Editing a minibinder against a HEAT repeat protein

A tryptophan on one of the target's helices offered a broad aromatic surface in an otherwise largely polar site. The target was a HEAT repeat domain-containing protein from Sphingomonadaceae, and the binder a helical minibinder of 92 residues. All structures and effects on binding were computed with a model rather than measured.

Target sequence: MQAKEARYLTEEAPLREDLRRLGFSVKWVWDFVNAKENYYVSAVPTLINHLKRPYSDEIREGIARALAIKEARGVAGTAILAVLEEDGLSDQLRWALANTLTTVADRSNKDEIKKLLRVETNKQVADRLNRALKTAVKP

Starting binder: SSEIKFAIRLFALRIRFVFLSRRFRRRYRRLVRRNEGNPELDEQIERTKSNIESIFDFIKKNQLGMDEESREQQFNRLEEHIDFLEYLVERM

In the starting model, the binder's third helix laid D83, F84 and Y87 against that tryptophan, W95, while its second helix reached the target's K4 and N34. Each design added edits to the incumbent, the best binder so far, and was compared with it. Edits always refer to binder residues.

The first design was N51H+F58R+R91H. N51 had packed against and hydrogen-bonded to the target's N34, F58 had grazed target E37, and R91 had hydrogen-bonded to target Q92. The combination was predicted to be very damaging. No reliable pose emerged, so there were no new contacts to inspect, and no single edit could be blamed.

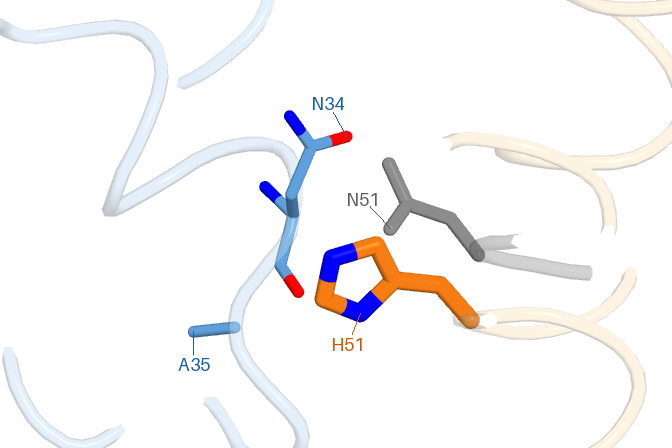
N51H beside target N34 and A35, with the old side chain gray, the new one orange and target residues blue, as in all close-ups. Each close-up shows one of several predicted models, with close polar atoms joined by dashes; the text follows the consensus of the predictions, so the two can differ.

E69Q+F84I changed two residues of the third helix: E69 had formed a salt bridge with target K70, and F84 had rested against target R65 and W95. This design was predicted to bind far worse, and the model could not place it with confidence. Losing the charge, trading a flat ring for a branched side chain, or both could have been responsible.

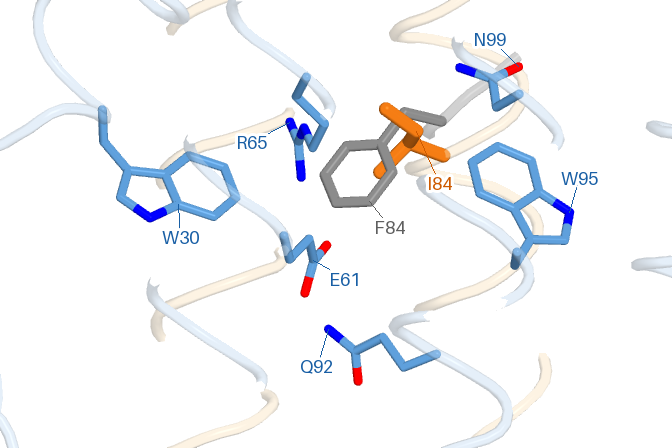
F84I among target W30, E61, R65, Q92, W95 and N99.

F58Y+Y87F+R91Q edited both contacting helices. F58 had only brushed target E37, Y87 had packed on target Q92, W95 and Q124 with a hydrogen bond to the Q92 backbone, and R91 had also bonded to Q92. The predicted advantage was large, and this became the incumbent. Y58 hydrogen-bonded to E37 and leaned on target K36. F87 gave up the backbone bond but extended its packing to target D91, while Q91 made no lasting contact. A hydroxyl may have been more useful by the polar loop than beside W95, though the edits were not tested separately.

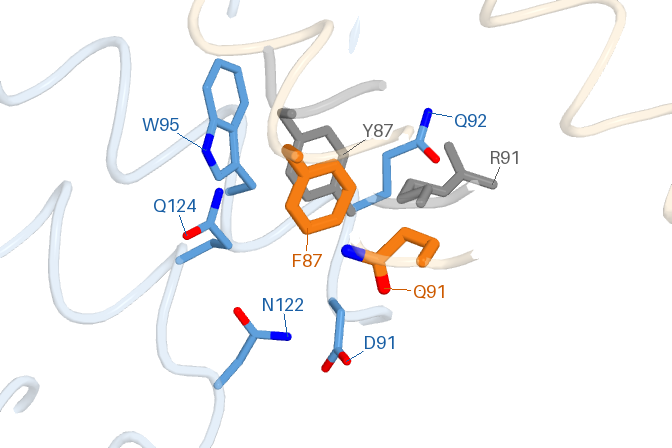
Y87F+R91Q with target D91, Q92, W95, N122 and Q124.

In N38D+E80N, the binder's loop residue N38 had no regular partner, whereas E80 had a salt bridge to target R65 and both packed against and hydrogen-bonded to target N99. The pair was predicted to bind worse. D38 stayed out of contact, and N80 only skimmed target W95, N99 and T103. The shorter, neutral side chain at 80 was the likelier cause.

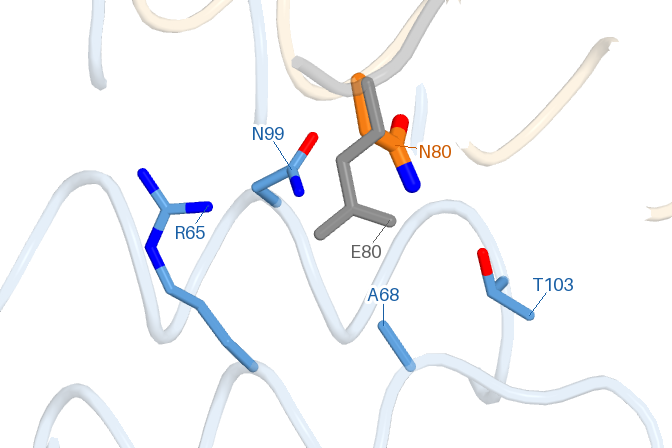
E80N near target R65, A68, N99 and T103.

H81D+E86N replaced two residues with faint contacts, H81 with target V33, N34 and R65, and E86 with target Q124. The edits were predicted to be tolerated, with no clear gain, and were not kept. D81 formed a salt bridge with R65, and N86 a hydrogen bond with Q124. Polar groups pay to shed water when they pair, which may explain why new bonds brought no benefit.

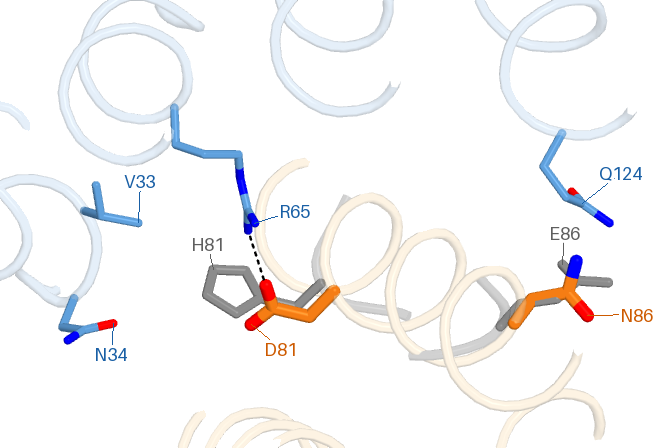
H81D+E86N with target V33, N34, R65 and Q124.

Next came E3L+R77N. E3, on the first helix, had no steady contact with the target. R77 had hydrogen-bonded to the backbone of target N34 and A35, but also pressed against the like-charged target K36. This design was predicted to bind better and took over as incumbent. L3 remained out of contact, and N77 lightly touched target V33 and A35. Elsewhere, binder I55 now packed on K36 and binder H81 bonded to N34. Relief of repulsion near K36 was a plausible reason, although a contribution from E3L could not be excluded.

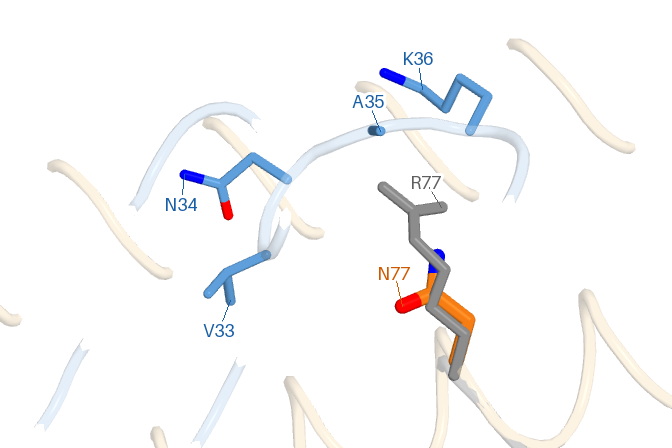
R77N alongside target V33, N34, A35 and K36.

E80N was then made alone, removing the glutamate that engaged target R65 and N99. On this incumbent it was predicted to be severely damaging. N80 made only glancing contact with target W95, N99 and R128, and binder H81 lost its bond to target N34. Asparagine apparently lacked the charge and reach to hold R65 and N99 together.

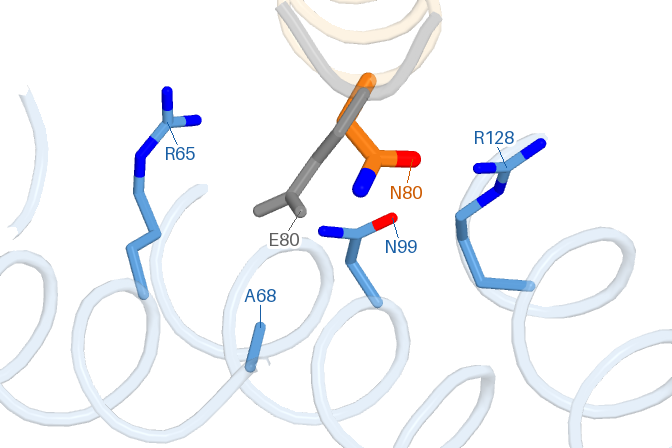
E80N with target R65, A68, N99 and R128.

I55L swapped a second-helix residue that packed on target K36 for its isomer. The edit was predicted to be advantageous and was carried forward. L55 still lay against K36, while binder Y58 gained packing on target E37 and binder H81 a hydrogen bond to the backbone of target V33. Leucine branches farther from the backbone and favors helices, so it may have let the binder settle better against this loop.

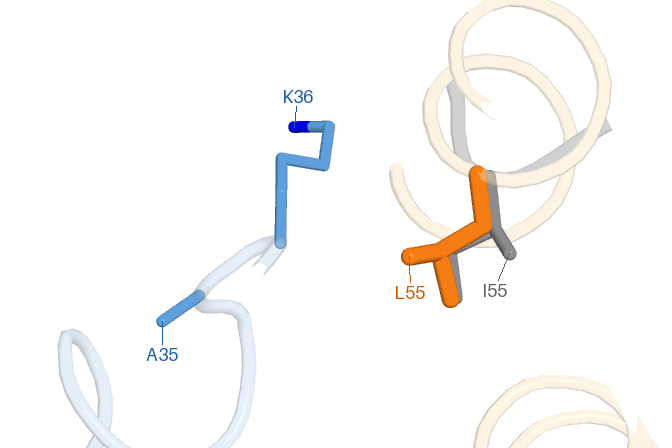
I55L next to target A35 and K36.

D83N neutralized an aspartate that had packed on target W95 and R128 and formed a salt bridge with the arginine. The result was predicted to bind worse. N83 retained only the W95 contact, and binder Q44 lost a hydrogen bond to target Q92, while binder N51 no longer packed on target N34. Since the two side chains are nearly the same size, the missing charge was the probable cause.

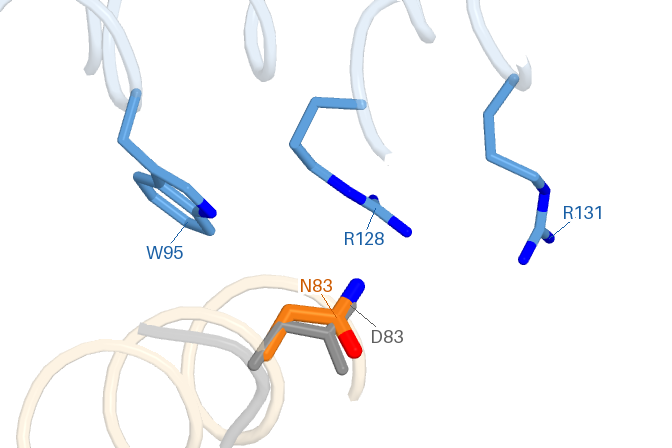
D83N with target W95, R128 and R131.

E80D+F84M shortened the glutamate that held target R65 and N99 and replaced the ring that lay against target R65, Q92 and W95. The model predicted much worse binding. D80 kept the salt bridge and hydrogen bond but not the packing on N99, and M84 touched R65 and W95 but not Q92. Binder Y58 and D83 also lost some packing. Preserving charge and hydrophobicity was seemingly not enough without the original shapes, though either edit could have dominated.

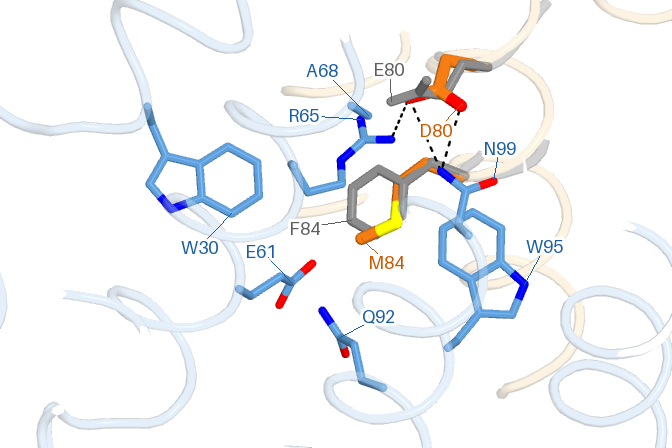
F84M+E80D among target W30, E61, R65, A68, Q92, W95 and N99.

In L55D+Y58Q+E69Y, the outgoing L55 and Y58 had both packed on target K36, Y58 had also engaged target E37, and E69 had paired with target K70. Together the edits were predicted to be highly damaging. The binder shifted, leaving D55 without a partner and Q58 barely reaching K36, while Y69 hydrogen-bonded to K70. Binder N51 let go of target N34, although binder D83 found target R131. The lysine at 36 may have needed nonpolar cover along its stem more than a nearby acid.

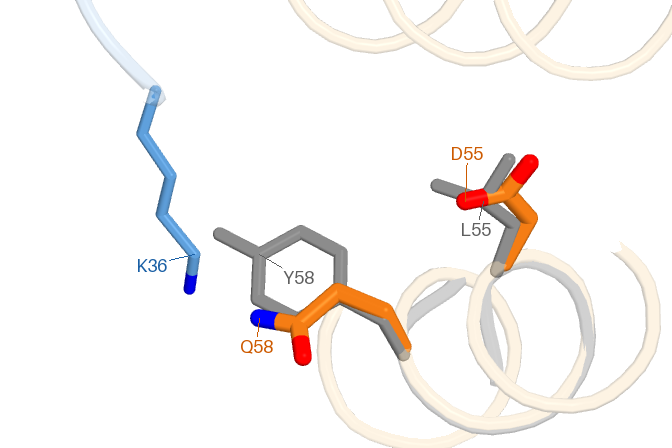
Y58Q+L55D by target K36, with the old binder laid onto the new pose.

E90G removed a third-helix side chain that had rested on target Q124. Predicted binding was essentially unchanged, so the incumbent stayed. G90 made no persistent contact, which suggested that this packing contributed little.

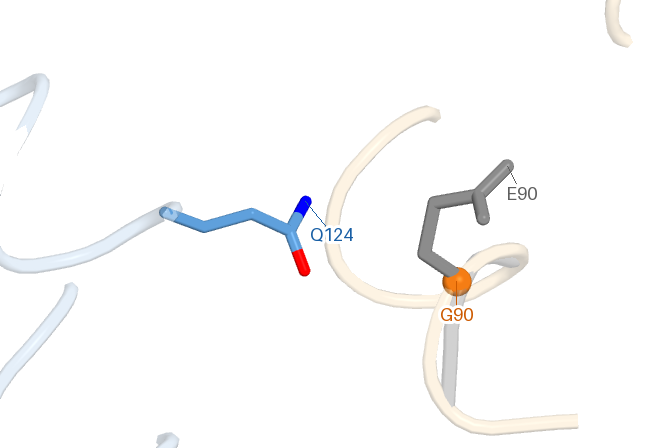
E90G beside target Q124.

N51E+F84L altered the asparagine bonded to target N34 and the ring packed on target R65, Q92 and W95. This design was predicted to bind far worse. E51 still touched N34 but without the hydrogen bond, and L84 lost Q92. Binder E80 also lost its salt bridge to R65. The ring at 84 may have helped position that arginine, but every replacement of it came with another edit, so its importance remained an inference.

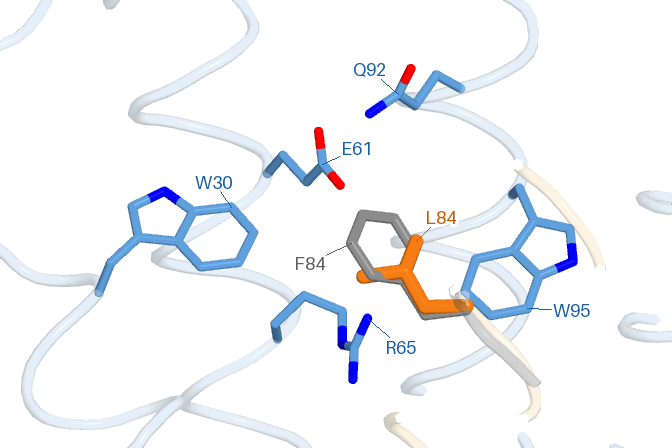
F84L with target W30, E61, R65, Q92 and W95.

H81I replaced a histidine that by now hydrogen-bonded to target N34 and the backbone of target V33. This single edit was predicted to do heavy damage. I81 had no stable contact, the pose moved, and binder N51 and Q44 lost their bonds to target N34 and Q92. A new salt bridge from binder D83 to target R131 did not compensate. Since aspartate had been tolerated here in an earlier paired design, the position probably needed a polar side chain, which isoleucine could not supply.

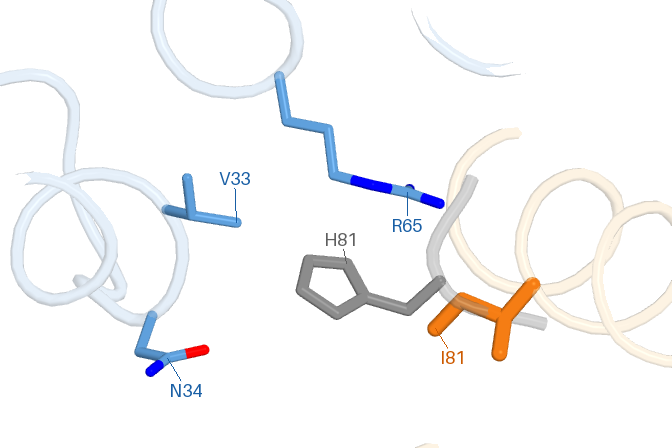
H81I near target V33, N34 and R65.

Y58R+E69W exchanged the tyrosine lying on target K36 and E37 and the glutamate paired with target K70. Much worse binding was predicted. R58 only grazed target N34, A35 and E37, forming no salt bridge, and W69 just brushed target E71. Lost ring packing, a positive charge near K36 and the broken K70 pair could each have contributed.

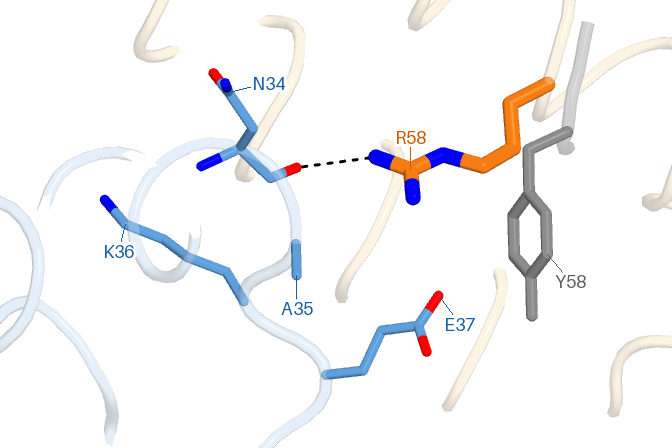
Y58R with target N34, A35, K36 and E37.

E43G+E90K involved E43, a second-helix residue with no regular target contact, and E90, which packed on target Q124. Both together were predicted to be tolerated, offering no reason to replace the incumbent. G43 stayed out of contact, and K90 packed on Q124 as glutamate had. Position 90 thus appeared indifferent to charge as well as size.

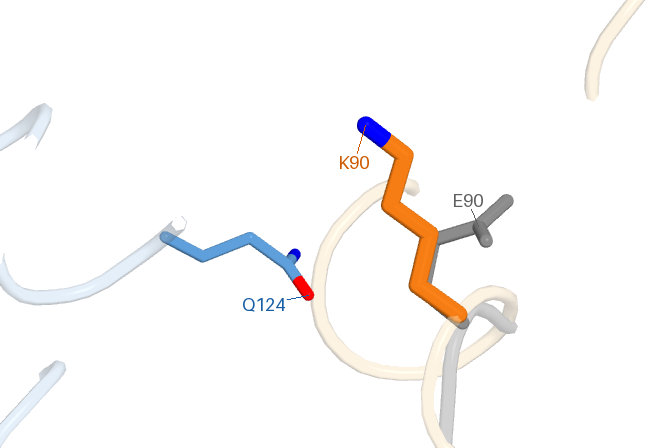
E90K beside target Q124.

Y58A+E80Y took the ring away from target K36 and E37 and the acid away from target R65 and N99. The design was predicted to bind worse. In a shifted pose, A58 made no steady contact and Y80 packed on R65 and target W95, while binder N51 and S54 lost their bonds to target N34 and K36. The new aromatic packing may have offset part of the loss, but the contacts did not show why the damage was milder than with E80N alone.

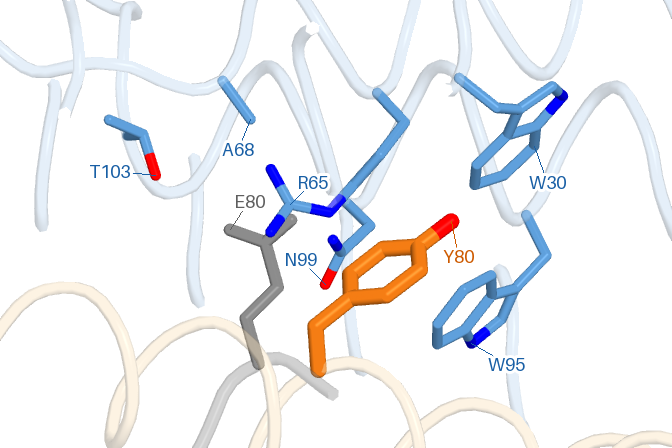
E80Y among target W30, R65, A68, W95, N99 and T103.

The best design overall was the incumbent established by I55L, carrying E3L+I55L+F58Y+R77N+Y87F+R91Q. It was predicted to bind far better than the starting binder, with a confidently modelled interface.

Final binder: SSLIKFAIRLFALRIRFVFLSRRFRRRYRRLVRRNEGNPELDEQIERTKSNIESLFDYIKKNQLGMDEESREQQFNNLEEHIDFLEFLVEQM

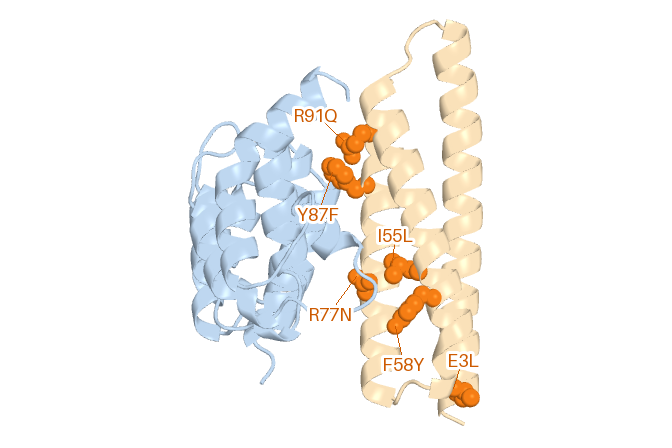
The whole final complex, with the target pale blue, the binder pale orange and side chains that differ from the start as orange spheres.

Around the target's W95, the predictions favored binder phenylalanines at 84 and 87, flanked by acids: E80 for target R65 and N99, and D83 for target R128. Along the target's V33 to E37 stretch, they favored leucine at 55 and tyrosine at 58 to cover K36, a polar residue such as histidine at 81, and asparagine over arginine at 77. Binder N51, bonded to target N34, and binder E69, paired with target K70, also seemed worth keeping, though neither was edited alone.

The predictions argued most directly against neutralizing binder positions 80 or 83 and against isoleucine at 81. Combined edits also cautioned against non-aromatic residues at 58 or 84 and against positive charge near target K36. Positions 43 and 90 appeared permissive, and an added polar bond did not by itself ensure better predicted binding.